# Designing an antibody Fv against a DUF4404 family protein

The target was a DUF4404 family protein from a Betaproteobacteria bacterium.

Target sequence (residues cited without a prefix): MSEPQNSASTGSERKVDLREVERLVTAIEDDLAKVRSGSADVQALRDEVDSLKQLLDSGATTHEPVHDRLRSLHGLLDTLVDDAIQGARYVAEIGRMLGM

Starting Fv (heavy chain H: and light chain L:, each numbered sequentially): VH: EVQLQQSGPELVKPGASVKMSCKASGYNFNDFPLHWVKQKPGQGLEWIGYIFAKYNLIKYNEKFKGKATLTSDKSSSTAYMELSSLASEDSAVYYCARKTWEGVLAYWGQGTLVTVSA VL: NIMMTQSPSSLAVSAGEKVTMSCKSSQSLLDSDGNIIYLAWYQQKPGQSPKLLIYWASNRDSGVPDRFTGSGSGTDFTLTISSVQAEDLAVYYCHQYKRGTTFGGGTKLEIK

In silico complex, binder last:
């Protein structure tokens, strides 16, 4: 009661618009279809996008697992440098969704 | 509040190695990559690389491959950088830094001064 | 990669004067939708770590005095200090974060 949440992230419990998340996933998938690299960072991004897509398709829509996936995607997109992937745009978009 | 606390200054001889630390607090260490930046005395800022502990992803500026080695310890929320085969051009302040959600480097450690002296 | 060029490398002014300094990028820092500009300005006082002043080219970070103004778009950017104070003695860096991470060479501001 006297201390703020120990989590480093502010806004971690904000509810997100799942339709916006679905559009984000589709956009990232479209970019990834253009990437030929098998590098570890691209593969980690593919895996996280697949995980988020599977979560959304399941219909079990608690916000905490979606927030976790979005934080992971944000970190990966922020580090990735690839001409086919609009990383900086997606980073800004996810930050807005998480209430940053 | 996000804080990055770096280890103290190092005075080392040419040819030696040094390992410095950056302890993160006020956020989940796994959620953000941690960046390292070099600044020689009176000179500008030069990006060294990052470590993203959650995925064990490490990327280096090509200039620093073979010079810098990045590691981390998730349990203590601490990132490390080791500099090998030290020479006078390695004398600098080394910062760790983290980006905001908007992607800008806003959180900086206080820096670790490395002085390479014969 | 996107190269960043700052000018002048140094300047000296009296307190209360207005200063401007320039940052240029080798490629546009504007988002493909034209809404976001991936440029930041940092202040580094002697003996201190860099401090974020401005992000998205013109947005002041929390706690930054309103005498600091960022402007520009595309490839040409300006930091303006409307009435320089003694505590503004620092080197100022621009930073692009559209593609990777690149810093300008800095502009040293002296107060005299």
């Amino acid at each position: 009661m006297s201390e703020p949440q120990n989590s480093a992230s502010t806004g971690s419990e904000r509810k997100v618009d799942l339709r916006e998340v679905e559009r984000l996933v589709t956009a990232i998938e479209d970019d990834l279809a253009k990437v030929r690299s098998g590098s570890a960072d691209v593969q980690a991004l593919r895996d996280e996008v697949d995980s988020l897509k599977q979560l959304l398709d399941s219909g079990a829509t608690t916000h905490e697992p979606v927030h976790d996936r979005l934080r992971s995607l944000h970190g990966l997109l922020d580090t990735l440098v690839d001409d086919a992937i609009q990383g900086a745009r997606y980073v800004a978009e996810i930050g807005r969704m998480l209430g940053m | 509040e996000v804080q990055l606390q770096q280890s103290g200054p190092e005075l080392v001889k040419p040819g030696a190695s040094v390992k410095m630390s950056c302890k993160a607090s006020g956020y989940n260490f796994n959620d953000f990559p941690l960046h390292w930046v070099k600044q020689k005395p009176g000179q500008g800022l030069e990006w060294i690389g990052y470590i993203f502990a959650k995925y064990n992803l490490i990327k280096y500026n090509e200039k620093f491959k073979g010079k810098a080695t990045l590691t981390s310890d998730k349990s203590s929320s601490t990132a490390y950088m080791e500099l090998s085969s030290l020479a006078s051009e390695d004398s600098a302040v080394y910062y760790c830094a983290r980006k905001t959600w908007e992607g800008v480097l806003a959180y900086w450690g206080q820096g670790t001064l490395v002085t390479v002296s014969a | 990669n996107i190269m960043m060029t700052q000018s002048p490398s140094s300047l000296a002014v009296s307190a209360g004067e207005k200063v401007t300094m320039s940052c240029k990028s080798s490629q546009s820092l504007l988002d493909s939708d034209g809404n976001i500009i991936y440029l930041a300005w940092y202040q580094q006082k002697p003996g201190q770590s860099p401090k974020l002043l401005i992000y998205w080219a013109s947005n002041r970070d929390s706690g930054v005095p309103d005498r600091f103004t960022g402007s520009g778009s595309g490839t040409d950017f300006t930091l303006t200090i409307s009435s320089v104070q003694a505590e503004d003695l620092a080197v100022y860096y621009c930073h692009q974060y559209k593609r990777g991470t690149t810093f300008g060479g800095g502009t040293k501001l002296e107060i005299k």

All structures and binding effects described here were predicted by computation, and none was measured experimentally.

## Round 1

With H:Pro33 to Arg and H:Glu102 to Trp, the modelled complex seemed far more loosely bound than the starting one. The proline had rested against the target's Thr79, while the glutamate had only grazed Val91 and Met100. The variant could not be placed reliably, so crowding by either larger side chain was only a guess. The starting design remained the baseline.

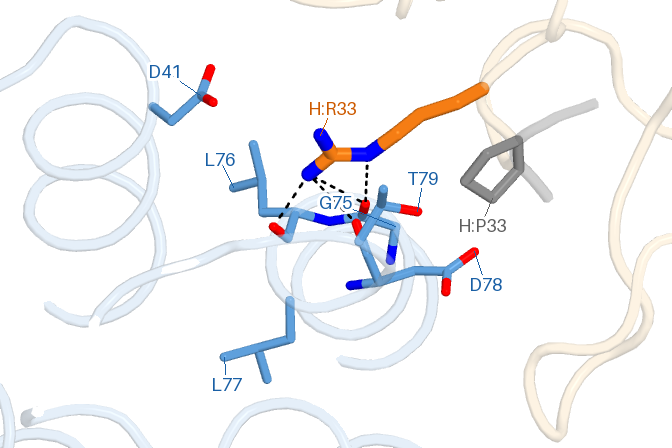
H:Pro33 to Arg near Gly75, Asp78 and Thr79, with the old side chain gray, the new one orange and target residues blue. Each close-up shows one of several predicted models, with close polar atoms joined by dashes; the text follows the consensus of the predictions, so the two can differ.

## Round 2

With H:Tyr55 to Phe and H:Trp101 to Leu, the design ranked above the baseline in predicted binding. H:Phe55 gave up hydrogen bonds to Glu48 and Ser72 but lay against both, as well as Leu76. The smaller H:Leu101 lost Arg71 and Met100 while keeping contact with Leu98 and a backbone hydrogen bond to His74. These contacts did not readily explain the gain. Both substitutions were carried forward.

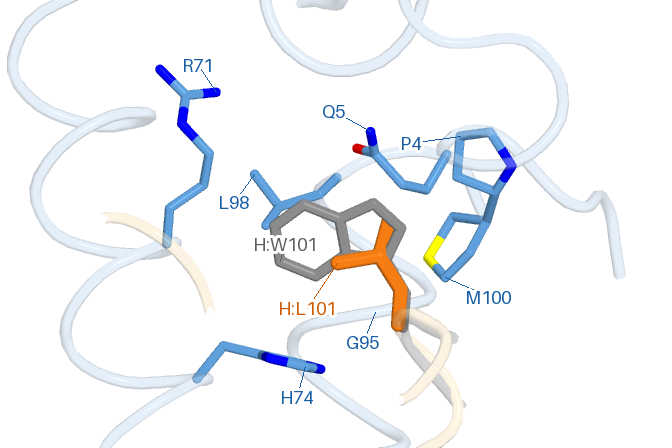
H:Trp101 to Leu, with the target's Arg71, His74, Leu98 and Met100.

## Round 3

The variant with H:Asp31 to Gln and H:Arg98 to Tyr was predicted to bind far less strongly and was dropped. Neutral glutamine could not replace the aspartate's salt bridge to Arg71, a plausible cost. Neither residue at H:98 touched the target steadily, although that substitution might have disturbed the CDR-H3 loop.

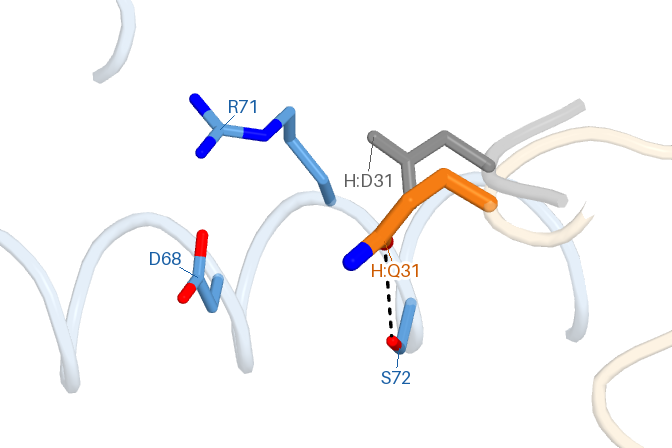
H:Asp31 to Gln beside the target's Asp68, Arg71 and Ser72.

## Round 4

With H:Pro33 to Leu alone, the Fv was expected to bind more avidly, and it became the baseline. Leucine kept proline's contacts with Gly75 and Thr79 and also reached Asp78. Glycine leaves a shallow hollow on a helix, which the longer nonpolar side chain probably filled better. Nearby, H:Tyr50 moved its hydrogen bond to the backbone of Thr79, and H:Phe55 lost contact with Glu48.

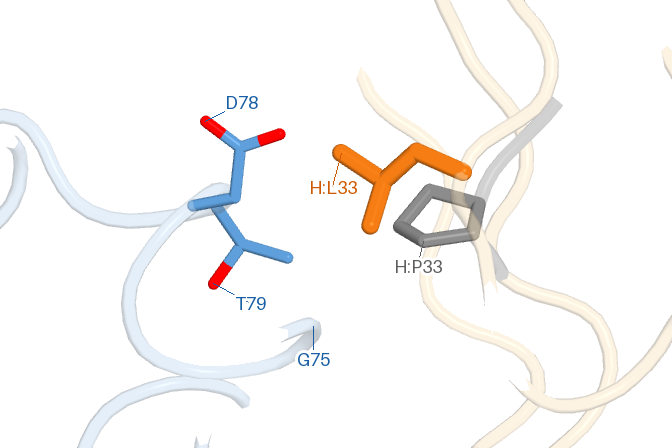
H:Pro33 to Leu, with the target's Gly75, Asp78 and Thr79.

## Round 5

With H:Phe52 to Tyr and L:Tyr38 to Phe, computed affinity appeared higher than the baseline's. H:Tyr52 stayed against Gly75 and Leu76, added Thr79 and formed a hydrogen bond to the backbone of Ser72. L:Phe38 kept Ala88 and traded a hydrogen bond to Arg89's backbone for packing against that residue, which L:Asp31 now met too. Either the added hydroxyl or the removed one could have helped, and both substitutions were kept.

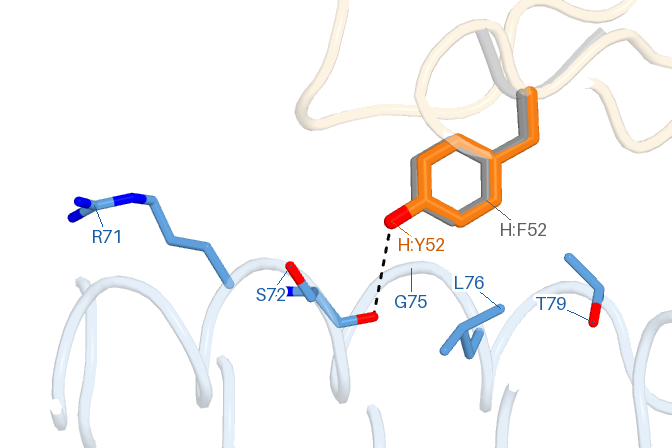
H:Phe52 to Tyr among the target's Ser72, Gly75, Leu76 and Thr79.

## Round 6

With H:Tyr50 to Gln and L:Gly100 to Trp, the predicted complex seemed more loosely bound, so the baseline stood. Glutamine preserved the hydrogen bond to Thr79's backbone but lacked the ring's packing there, and neighbouring contacts with Thr79 rearranged. Tryptophan settled against Val81, which glycine had hardly reached. That extra contact was apparently not enough to offset the pair's costs.

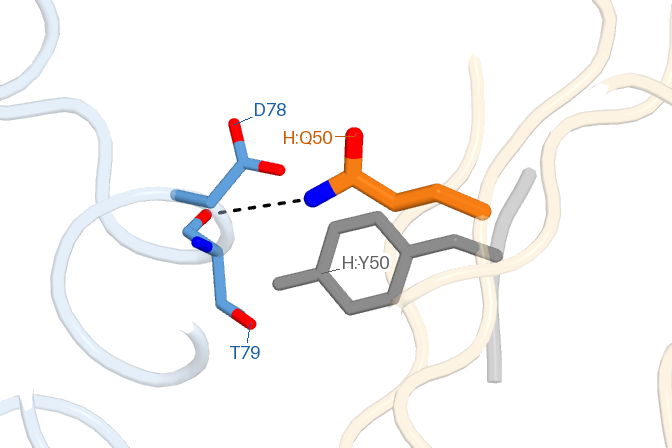
H:Tyr50 to Gln next to the target's Asp78 and Thr79.

## Round 7

With H:Leu33 to Asn and L:Phe38 to Glu, the design ranked below the baseline in modelled binding and was set aside. Asparagine offered a hydrogen bond to Gly75's backbone in place of leucine's packing across Gly75, Asp78 and Thr79. Glutamate kept Ala88 but lost Arg89, despite their opposite charges. One or both sites seemed to prefer nonpolar coverage, perhaps because polar groups are costly to strip of water.

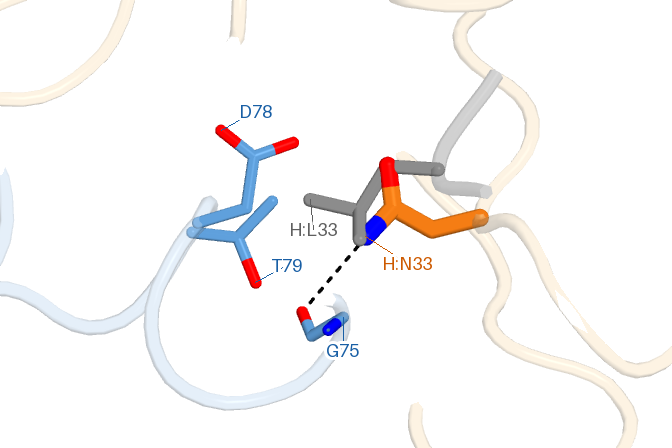
H:Leu33 to Asn, with the target's Gly75, Asp78 and Thr79.

## Round 8

The variant with H:Phe32 to Asn and L:Phe38 to Tyr was predicted to bind much less strongly and was discarded. No dependable binding geometry emerged. Tyrosine at L:38 had sat against Ala88 in earlier designs, so suspicion fell on H:32. That phenylalanine had only brushed His74, but it may have supported the shape of CDR-H1.

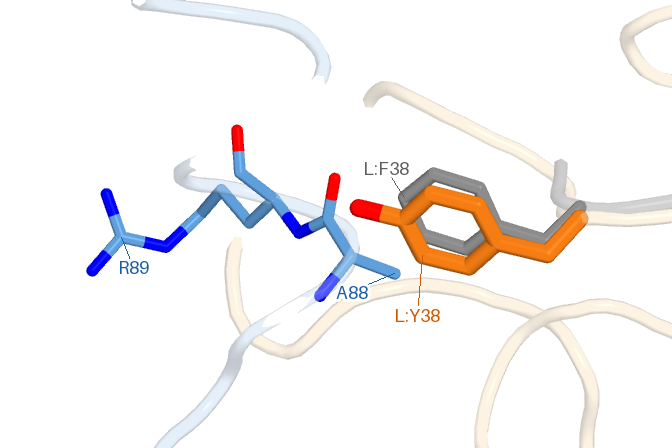
L:Phe38 to Tyr, overlaid on the earlier design's pose near the target's Ala88 and Arg89.

## Round 9

With H:Tyr52 to Asn and L:Phe38 to Val, the Fv was expected to bind far less avidly. Asparagine lost the hydrogen bond to Ser72 and scarcely reached Gly75, Leu76 or Thr79. Valine only skimmed Ala88 and lost Arg89. Both replacements were probably too short to cover what the rings had covered, and neither was kept.

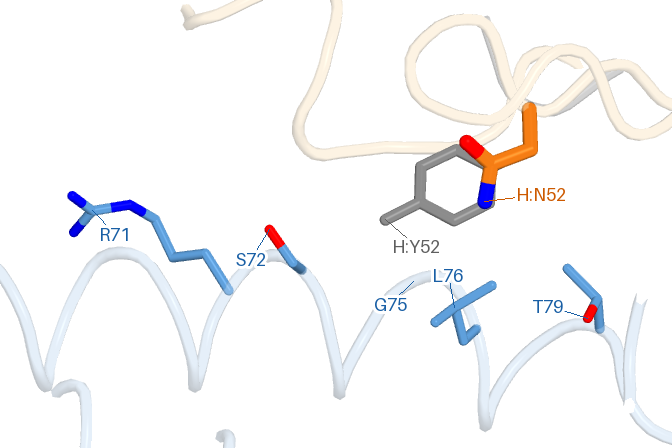
H:Tyr52 to Asn near the target's Ser72, Gly75, Leu76 and Thr79.

## Round 10

With H:Phe55 to Ile and L:Ser32 to Asn, predicted affinity appeared lower, leaving the baseline unchanged. The flat ring had spanned Ala44, Ser72 and Leu76, whereas branched isoleucine merely grazed Leu76. The Fv shifted, losing the H:Asp31 salt bridge to Arg71 and the H:Tyr52 hydrogen bond to Ser72. L:32 stayed at the fringe of Gln86, making the missing ring the likelier cause.

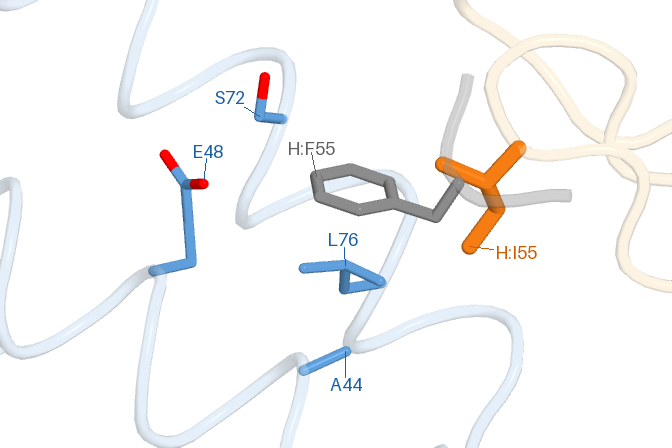
H:Phe55 to Ile, with the target's Ala44, Glu48, Ser72 and Leu76.

## Round 11

With H:Asp31 to Tyr and L:Phe38 to Ile, the modelled complex seemed much more loosely bound, and the pair was dropped. It removed both the charge that paired with Arg71 and the ring that covered Ala88 and Arg89. Either loss could have mattered, but the variant's placement was too uncertain to reveal new contacts.

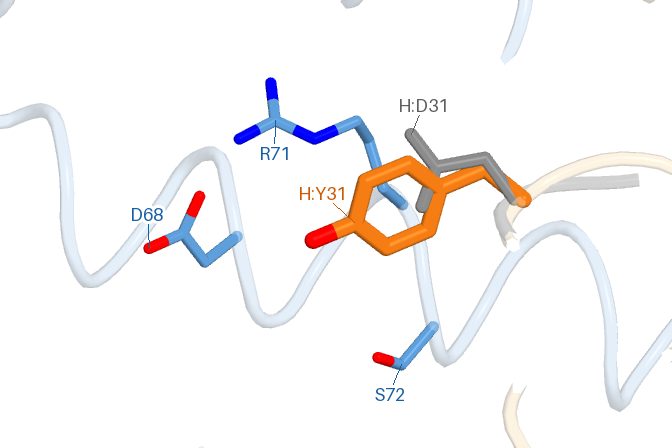
H:Asp31 to Tyr, overlaid on the earlier design's pose beside the target's Asp68, Arg71 and Ser72.

## Round 12

With H:Gly103 to Leu and L:Asp33 to Asn, the design ranked far below the baseline in predicted binding and was not kept. Leucine pressed against Asp78 and Val91, where glycine had offered little. Asparagine, similar in shape to aspartate but uncharged, lost the salt bridge to Arg89, and L:Asp31 stopped packing there too. Loosening the hold on Arg89 may have outweighed the added packing.

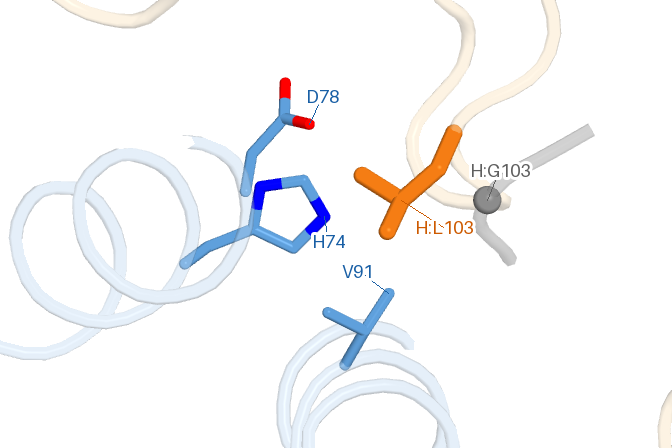
H:Gly103 to Leu among the target's His74, Asp78 and Val91.

## Round 13

The variant with H:Leu33 to Tyr and L:Ser32 to Tyr was computed to bind far less strongly, so the baseline held. There was no trustworthy arrangement from which to read contacts. Tyrosine may have been too bulky for leucine's space beside Gly75, Asp78 and Thr79, though the new ring near Gln86 could also have interfered.

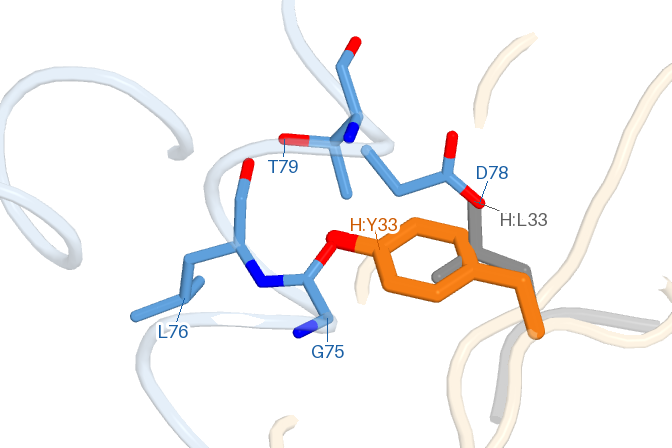
H:Leu33 to Tyr, overlaid on the earlier design's pose near the target's Gly75, Asp78 and Thr79.

## Round 14

With H:Leu101 to Trp and L:Ile36 to Leu, the Fv was expected to bind about as before, and the baseline stayed. Tryptophan kept Gly95, Leu98 and the backbone hydrogen bond to His74, and added packing against Arg71 and His74 without evident benefit. L:36 hardly met Ala92 either way. This hinted that the gain in round 2 owed more to H:Phe55, though no variant isolated it.

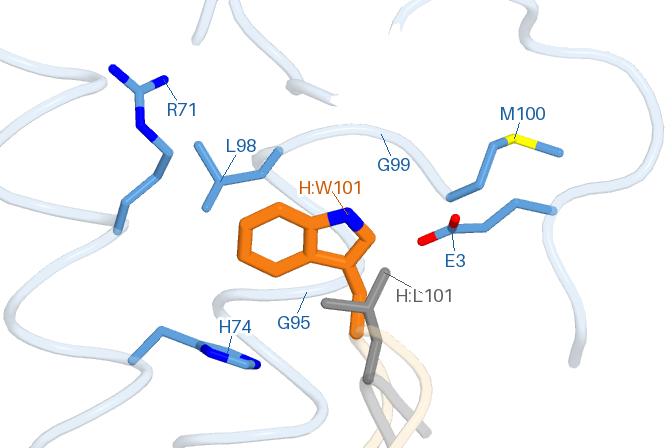
H:Leu101 to Trp, with the target's Arg71, His74, Gly95 and Leu98.

## Round 15

With H:Leu101 to Val and L:Asp31 to Asn, modelled affinity appeared far lower, and both were discarded. Valine touched Gly95 and Met100 but lost Leu98 and the hydrogen bond to His74. L:Asn31 fell away from Arg89, and the Fv shifted, breaking the H:Asp31 salt bridge to Arg71. Valine's shorter reach, the lost charge or both could have been responsible.

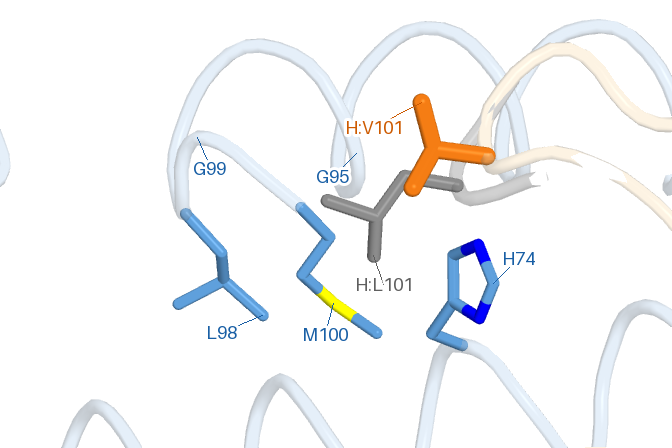
H:Leu101 to Val near the target's His74, Gly95, Leu98 and Met100.

## The final design

The best design came from round 5 and was predicted to bind far better than the start. It carried H:Pro33 to Leu, H:Phe52 to Tyr, H:Tyr55 to Phe, H:Trp101 to Leu and L:Tyr38 to Phe.

Final sequence: VH: EVQLQQSGPELVKPGASVKMSCKASGYNFNDFLLHWVKQKPGQGLEWIGYIYAKFNLIKYNEKFKGKATLTSDKSSSTAYMELSSLASEDSAVYYCARKTLEGVLAYWGQGTLVTVSA VL: NIMMTQSPSSLAVSAGEKVTMSCKSSQSLLDSDGNIIFLAWYQQKPGQSPKLLIYWASNRDSGVPDRFTGSGSGTDFTLTISSVQAEDLAVYYCHQYKRGTTFGGGTKLEIK

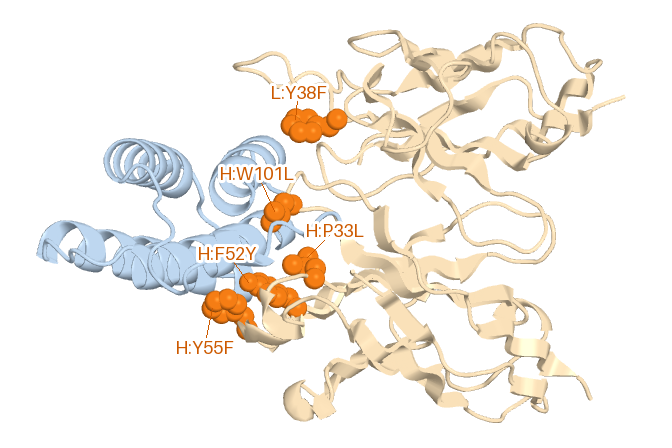
The whole final complex, with the target pale blue, the binder pale orange and side chains that differ from the start as orange spheres.

## What this target wants from a binder

The predictions favored close packing along the target helix from Ser72 to Thr79. That meant a medium-sized nonpolar side chain at H:33, where leucine was the only substitution tested alone, and aromatic rings at H:50, H:52 and H:55, with the tyrosines at H:50 and H:52 hydrogen bonding to the target's backbone. Leucine or tryptophan at H:101 reached Leu98, and phenylalanine at L:38 covered Ala88 and Arg89.

Around this core, the favored designs kept complementary charges: H:Asp31 facing Arg71, and L:Asp31 and L:Asp33 facing Arg89. They also had salt bridges from H:Lys99 to Asp78 and from L:Arg99 to Asp83, although those positions were never varied.

On the less certain evidence of paired substitutions, the predictions argued against neutralizing those binder aspartates, replacing the rings at H:50, H:52, H:55 or L:38 with smaller side chains, shortening H:101 to valine, or putting a bulky or polar residue at H:33.